# Side-chain replacements in an antibody Fv directed at a *Halococcus* HTH protein

The target was an HTH domain-containing protein from *Halococcus thailandensis*, or possibly one domain of it.

Target sequence: MIPVTEERDDEGQYSSSWSEADFLEALREFDGVAGTRDVAERVGCSRKTAYRWLTDLAEKNEIDQRTAGRELIWLLAEDG

Starting Fv, numbered sequentially along each chain: VH: QVQLQQSGPDVVRPGVSVKISCKGSGYNIDDASMHWVKQSHAKSLEWIGVIFPRINEIKYNQKFKGKAAITVDKSSSTAYLELARLTSEDSAIYYCASFDHYDDGEYWGQGTSVTVSS VL: DIVLTQSPATLSVTPGDSVSLSCRASQTVGKNLHWYQQKSHESPRLLIKYASERASGIPSRFSGSGSGTDFTLSINSVETEDFGMYFCQQDYQTPATFGAGTKLELK

All structures were computed rather than measured, and each change in binding reflects how a structure prediction model judged that variant's interface.

## Round 1. VH aspartate 31 to tyrosine

VH Asp31, in CDR-H1, lay against the target's Tyr51 and formed a hydrogen bond with it. With tyrosine engineered into this position, the Fv was predicted to be a far looser partner, and the starting sequence remained the working design. The variant could not be placed reliably on the target, so its contacts offered no explanation, although a bulky ring may have fitted poorly where a short carboxylate had sat.

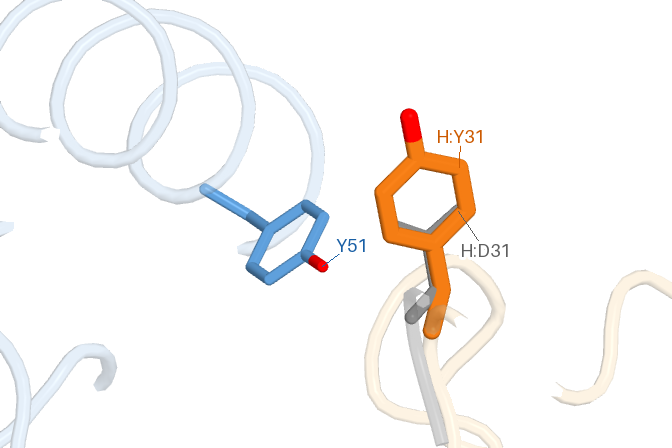
VH aspartate 31 to tyrosine beside Tyr51, with the old side chain in gray, the new one in orange and target residues in blue. In every panel, a dashed line is a polar contact in that particular model; the discussion ignores those that don't recur across predictions.

## Round 2. VH aspartate 104 to glutamate

VH Asp104, in CDR-H3, formed a salt bridge with the target's Arg37. The conclusion for the longer glutamate was that predicted binding held roughly steady, and the replacement was not kept. Glu104 paired instead with target Arg47, while the backbone hydrogen bonds linking VH His101 and Tyr102 to that arginine disappeared, as did the contact of VH Phe99 with target Arg70. The loop appeared to have exchanged one arginine for another without net benefit.

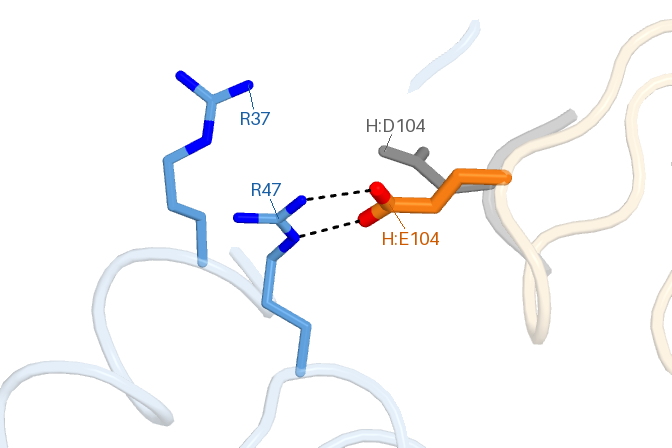
VH aspartate 104 to glutamate, with target Arg37 and Arg47.

## Round 3. VH histidine 101 to leucine

VH His101, in CDR-H3, rested on the target's Tyr51 and Leu72 and made a backbone hydrogen bond to its Arg47. According to the model, leucine probably improved binding, and this variant became the working design.

Leu101 preserved those contacts and also reached target Glu71. VH Ser33, His35 and Phe52 gained contacts with target Arg70, although VL Tyr50 lost touch with it and VL Asp91 no longer bonded to its backbone. A nonpolar side chain plausibly suited the aromatic and aliphatic surface of Tyr51 and Leu72 better than a polar imidazole.

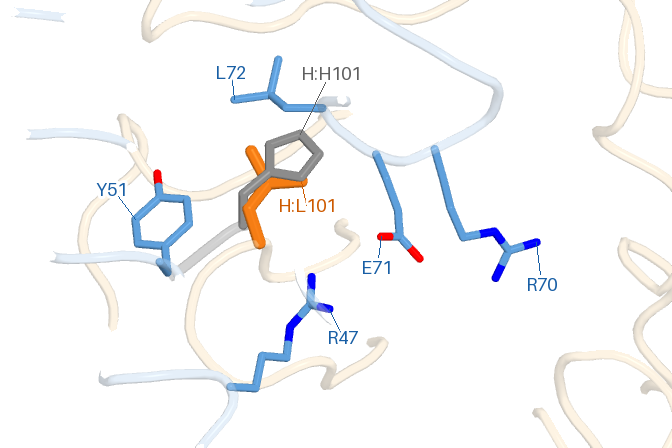
VH histidine 101 to leucine, among target Arg47, Tyr51, Arg70, Glu71 and Leu72.

## Round 4. VH tyrosine 102 to aspartate

The adjacent VH Tyr102 lay across target Lys48 and Tyr51 and hydrogen-bonded to target Arg52. For aspartate, the model expected binding to fall, and tyrosine was retained. Asp102 formed a salt bridge with Lys48 and hydrogen bonds to its backbone and to target Ser46, but the Fv shifted and VH Asp31 lost its hold on Tyr51. The new polar contacts apparently could not substitute for a broad ring that helped seat the antibody.

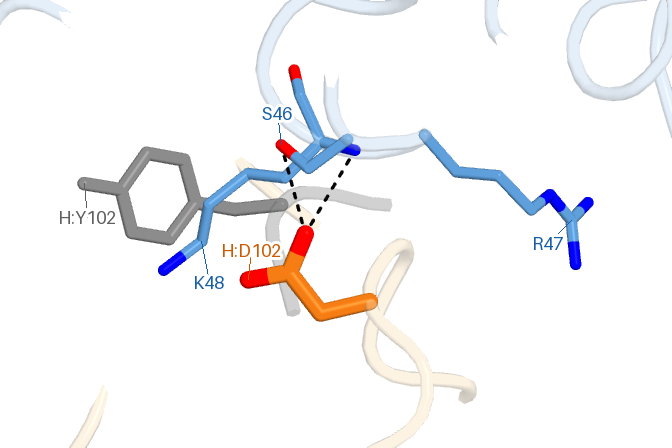
VH tyrosine 102 to aspartate near target Ser46, Arg47 and Lys48, with the earlier binder superimposed on the new pose.

## Round 5. VL serine 52 to threonine

VL Ser52, in CDR-L2, had no consistent contact with the target. Given threonine here, the Fv was modelled as an essentially unchanged partner, and the working design stood. Thr52 did not engage the target either, so its extra methyl group presumably had little to act on.

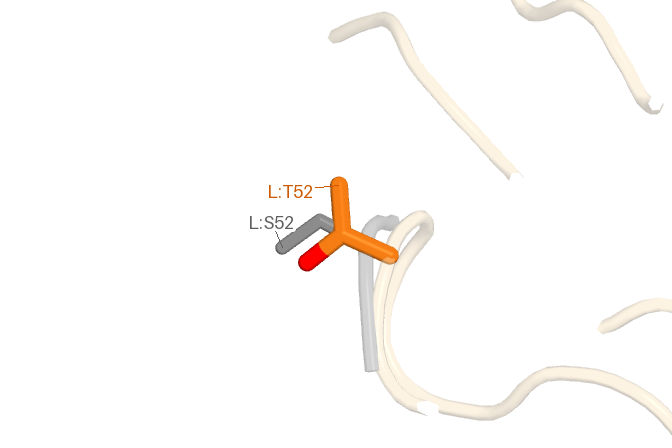
VL serine 52 to threonine, with no target residue near enough to be shown.

## Round 6. VH aspartate 31 to glutamine

In the working design, VH Asp31 still touched and hydrogen-bonded to target Tyr51. The finding for glutamine was that computed binding deteriorated, so aspartate stayed. Gln31 only grazed Tyr51, and the salt bridge between VH Asp104 and target Arg37 was lost. Together with the tyrosine result, this suggested that the site preferred a short, charged hydrogen-bond acceptor to a larger neutral residue.

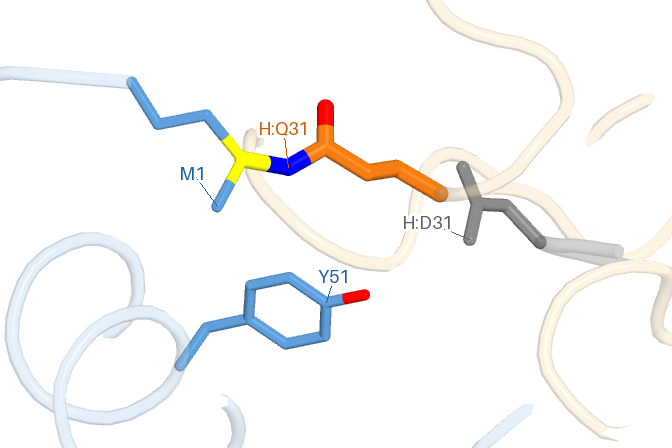
VH aspartate 31 to glutamine, with target Met1 and Tyr51.

## Round 7. VH lysine 59 to alanine

VH Lys59, in CDR-H2, hydrogen-bonded to Thr67 on a strand of the target. Truncation to alanine probably impaired binding, as modelled, and was not carried forward. Ala59 made no lasting contact and the rest of the interface was unaltered, which pointed to the missing hydrogen bond: a methyl group has neither the reach of lysine nor its donor group.

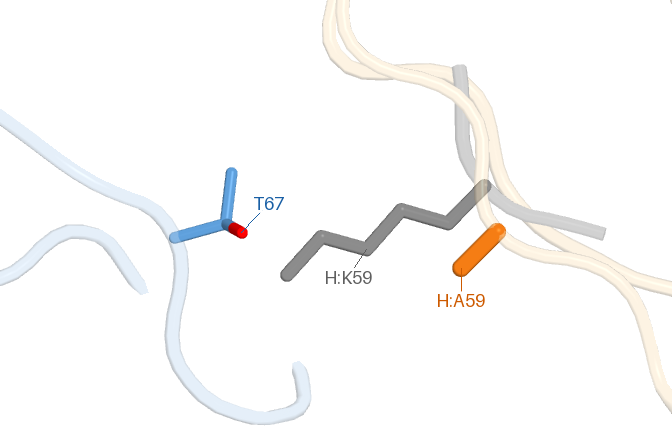
VH lysine 59 to alanine, beside target Thr67.

## Round 8. VH glycine 105 to glutamate

VH Gly105 sat in CDR-H3 without a regular partner on the target. For glutamate, the model expected binding to rise, and the replacement joined Leu101 in the working design. Glu105 likewise formed no stable contact. Elsewhere, VL Asp91 recovered its hydrogen bond to the backbone of target Arg70, while VH Leu101 lost its backbone bond to target Arg47. These changes did not clearly explain the gain; a less flexible loop or longer-range attraction to the arginine-rich site may have contributed.

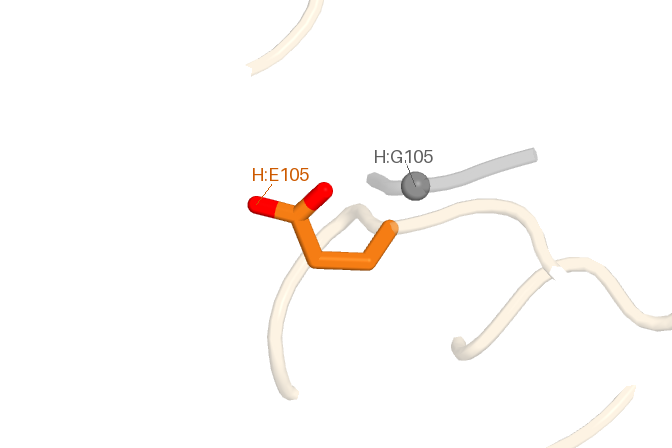
VH glycine 105 to glutamate, with no target residue close enough to appear.

## Round 9. VH aspartate 103 to glutamine

VH Asp103, in CDR-H3, only brushed the target's Lys48. With glutamine in its place, the Fv was predicted to be a looser partner, and the variant was set aside. Gln103 did form a hydrogen bond to Lys48, so direct contacts did not account for the decline. A negative charge near that lysine may have been worth more than a neutral hydrogen bond.

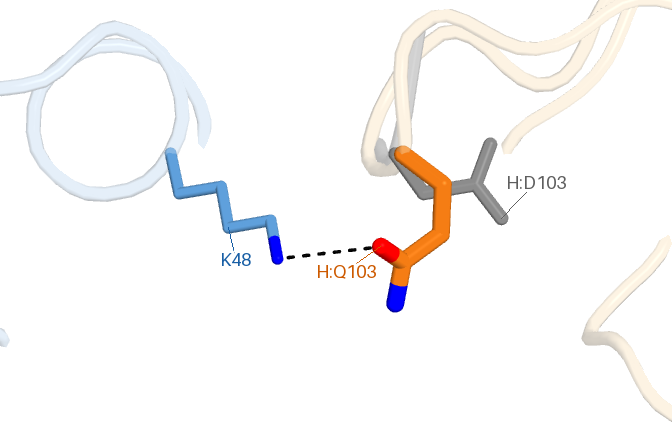
VH aspartate 103 to glutamine, beside target Lys48.

## Round 10. VH phenylalanine 99 to arginine

VH Phe99, at the start of CDR-H3, pressed against target Arg70 and Glu71. The verdict on arginine was that predicted binding deteriorated sharply, and phenylalanine was kept. Arg99 hydrogen-bonded to the backbone of Arg70 but brought its own positive charge close to that residue, and VH Ser33 lost its bond to the same backbone. Charge repulsion and removal of the aromatic surface were the likely causes.

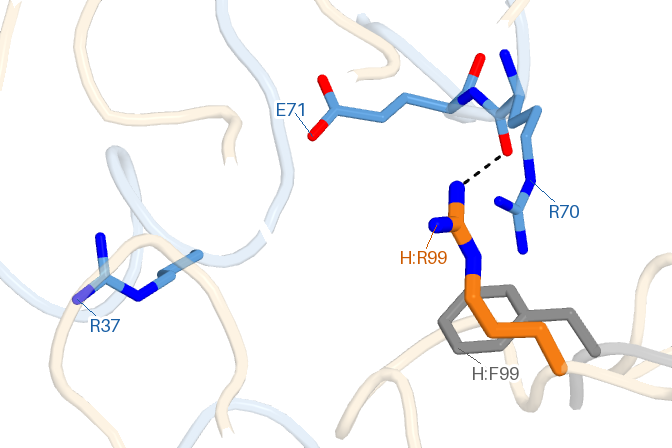
VH phenylalanine 99 to arginine, with target Arg37, Arg70 and Glu71.

## Round 11. VL glutamate 53 to tyrosine

VL Glu53, in CDR-L2, formed a salt bridge with target Arg37. Tyrosine probably made little difference to modelled binding and was not adopted. Tyr53 found no consistent partner, but backbone hydrogen bonds returned between VH Leu101 and Tyr102 and target Arg47. Either the salt bridge contributed little or these bonds offset its loss.

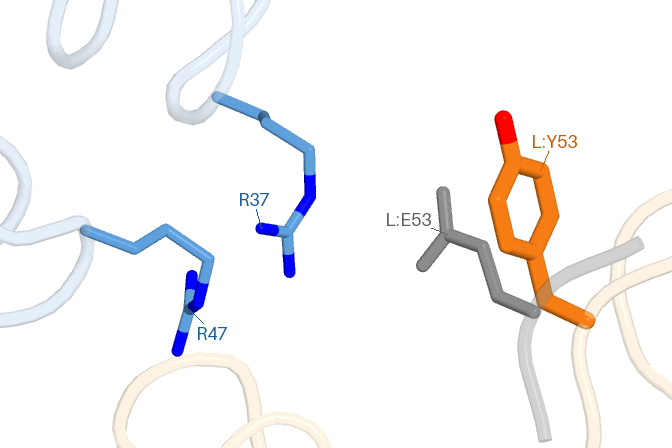
VL glutamate 53 to tyrosine, with target Arg37 and Arg47.

## Round 12. VL tyrosine 50 to serine

VL Tyr50, also in CDR-L2, by now hydrogen-bonded to target Glu71. For serine, binding was expected to fall, and the working design kept its tyrosine. Ser50 no longer engaged the target, and VL His34 lost its hydrogen bond to target Arg70, although the VH backbone bonds to target Arg47 again appeared. The ring was probably needed to carry a hydroxyl as far as Glu71, and may also have supported its neighbours around Arg70.

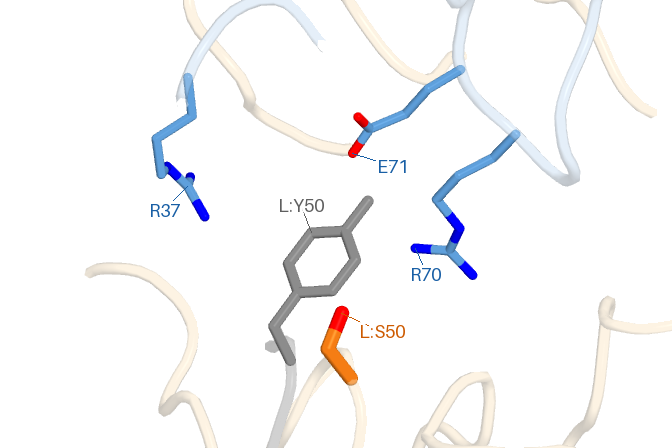
VL tyrosine 50 to serine, with target Arg37, Arg70 and Glu71.

## Round 13. VH phenylalanine 52 to tyrosine

VH Phe52, in CDR-H2, nestled among target Thr67, Arg70, Glu71 and Leu72. Once tyrosine was introduced, the Fv was predicted to be a much looser partner, and the replacement was discarded. Tyr52 hydrogen-bonded to the backbone of target Gly69 but retained only Thr67 of its former partners. VH Glu57 lost its contacts with Thr67, and VH His35 parted from Arg70. Accommodating the added hydroxyl seemed to disturb a closely fitted ring.

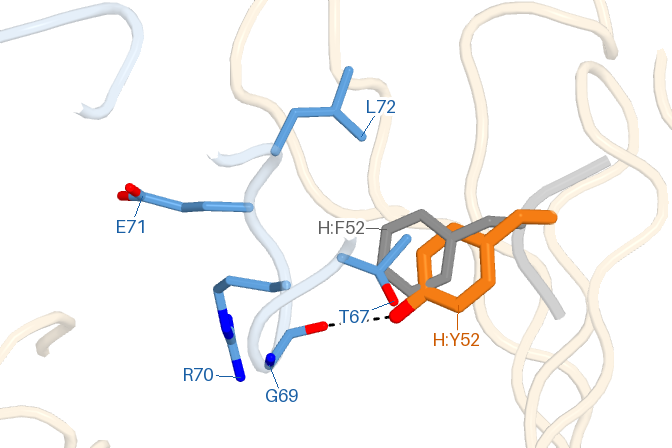
VH phenylalanine 52 to tyrosine, among target Thr67, Gly69, Arg70, Glu71 and Leu72.

## Round 14. VH phenylalanine 52 to aspartate

The same VH Phe52, still against target Thr67 and Arg70 to Leu72, was next replaced by aspartate. The result was a steep deterioration in computed binding, and phenylalanine again stayed. Asp52 scarcely reached Thr67 and Leu72, the Fv moved on the target, and VH Asp31 separated from target Tyr51. Both replacements at this position were consistent with a need for a nonpolar side chain of closely matched shape.

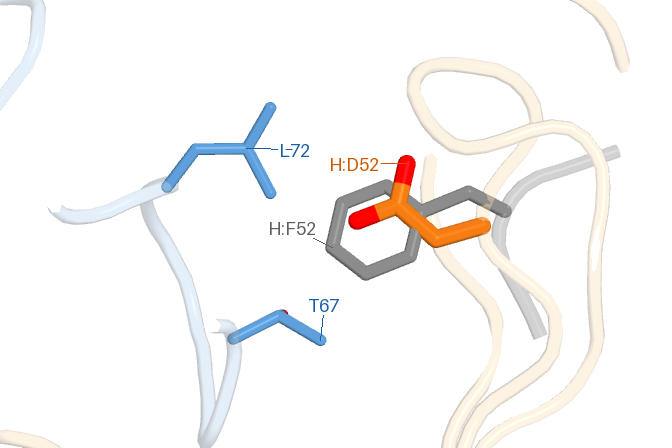
VH phenylalanine 52 to aspartate near target Thr67 and Leu72, with the earlier binder superimposed on the new pose.

## Round 15. VH aspartate 104 to glycine

At this stage VH Asp104 formed a salt bridge with target Arg47 but also lay near the like-charged target Glu71. For glycine, the model expected binding to rise, and the replacement entered the working design alongside Leu101 and Glu105.

Gly104 made only glancing contact with Arg47, yet VH Leu101 regained its backbone hydrogen bond to that residue and VH Asp103 settled against target Lys48. Relief of repulsion from Glu71, perhaps aided by a freer backbone, appeared to outweigh the salt bridge. Glutamate, which preserved the charge, had brought no gain earlier.

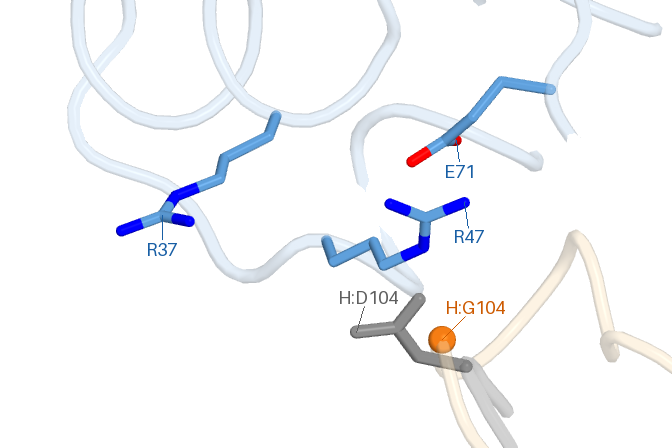
VH aspartate 104 to glycine, with target Arg37, Arg47 and Glu71.

## Round 16. VL aspartate 91 to arginine

VL Asp91, in CDR-L3, touched target Gly69 and held target Arg70 through a salt bridge and a hydrogen bond to its backbone. With arginine built in, the Fv was modelled as a far looser partner, and aspartate was retained. No dependable arrangement of the complex emerged, so new contacts could not be assigned. A long cation in place of a counter-charge to Arg70 would plausibly both crowd and repel it.

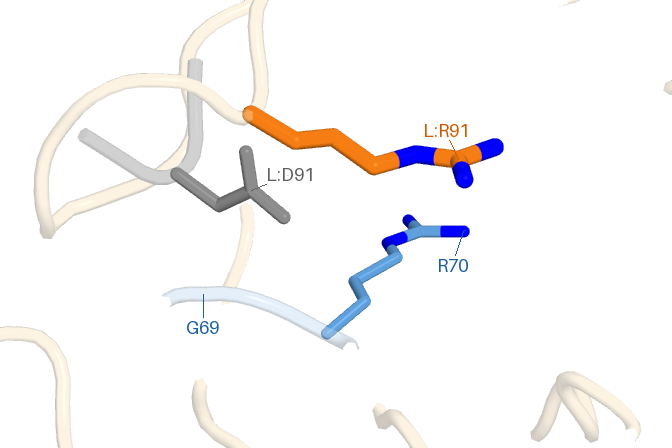
VL aspartate 91 to arginine, with target Gly69 and Arg70.

## Round 17. VH leucine 101 to phenylalanine

VH Leu101 lay on target Tyr51, Glu71 and Leu72 and made a backbone hydrogen bond to target Arg47. Phenylalanine probably made no appreciable difference to predicted binding, and leucine remained. Phe101 reproduced these contacts, although VH Asp103 no longer rested on target Lys48. The site seemed to favor hydrophobic character without distinguishing between these aliphatic and aromatic shapes.

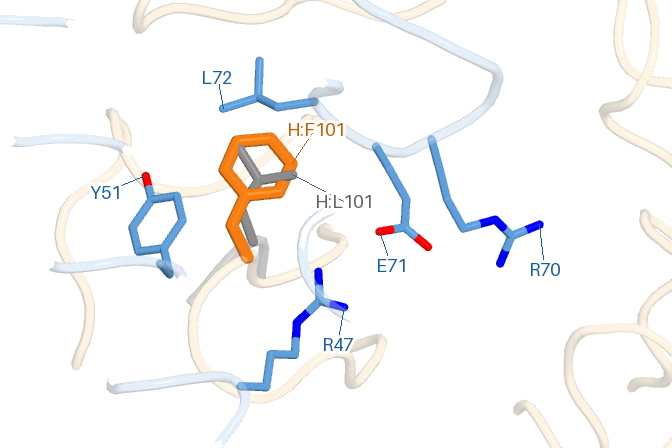
VH leucine 101 to phenylalanine, among target Arg47, Tyr51, Arg70, Glu71 and Leu72.

## The final design and the target's preferences

The best design carried three replacements, all in CDR-H3 of VH: histidine 101 to leucine, aspartate 104 to glycine and glycine 105 to glutamate. Its predicted binding was far better than that of the starting Fv, and its interface was modelled with confidence.

Final sequence: VH: QVQLQQSGPDVVRPGVSVKISCKGSGYNIDDASMHWVKQSHAKSLEWIGVIFPRINEIKYNQKFKGKAAITVDKSSSTAYLELARLTSEDSAIYYCASFDLYDGEEYWGQGTSVTVSS VL: DIVLTQSPATLSVTPGDSVSLSCRASQTVGKNLHWYQQKSHESPRLLIKYASERASGIPSRFSGSGSGTDFTLSINSVETEDFGMYFCQQDYQTPATFGAGTKLELK

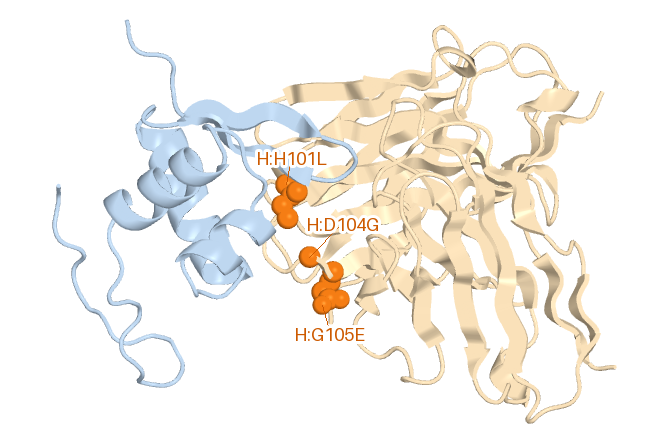
The final complex, with the target in pale blue, the Fv in pale orange and the side chains that differ from the start as orange spheres.

The predictions favored a binder that enclosed the target's loop residue Arg70. VL Asp91 and VH Glu106 supplied counter-charges, VL His34, Tyr36 and Gln89 and VH Ser33 provided hydrogen bonds, and VH His35, Phe52 and Phe99 lined the site. Among the residues tested there, the preference was for phenylalanine at VH 52 and 99 and aspartate at VL 91. Nearby, it was for side chains long enough to reach a polar partner, as VH Lys59 did with target Thr67 and VL Tyr50 with target Glu71.

Along the target helix bearing Lys48 and Tyr51, the model favored a hydrophobic residue at VH 101, tyrosine at VH 102 and short acids at VH 31 and 103. VH Arg54, never varied, paired with target Glu59. Glycine at VH 104 and glutamate at VH 105 were preferred despite little direct contact, whereas VL 52 and 53 tolerated the replacements tried.

The predictions argued against positive charge beside target Arg70, an acid close to target Glu71, added polarity at VH 52 and larger neutral residues at VH 31. They generally favored keeping a well-seated aromatic ring over trading it for a new hydrogen bond or salt bridge.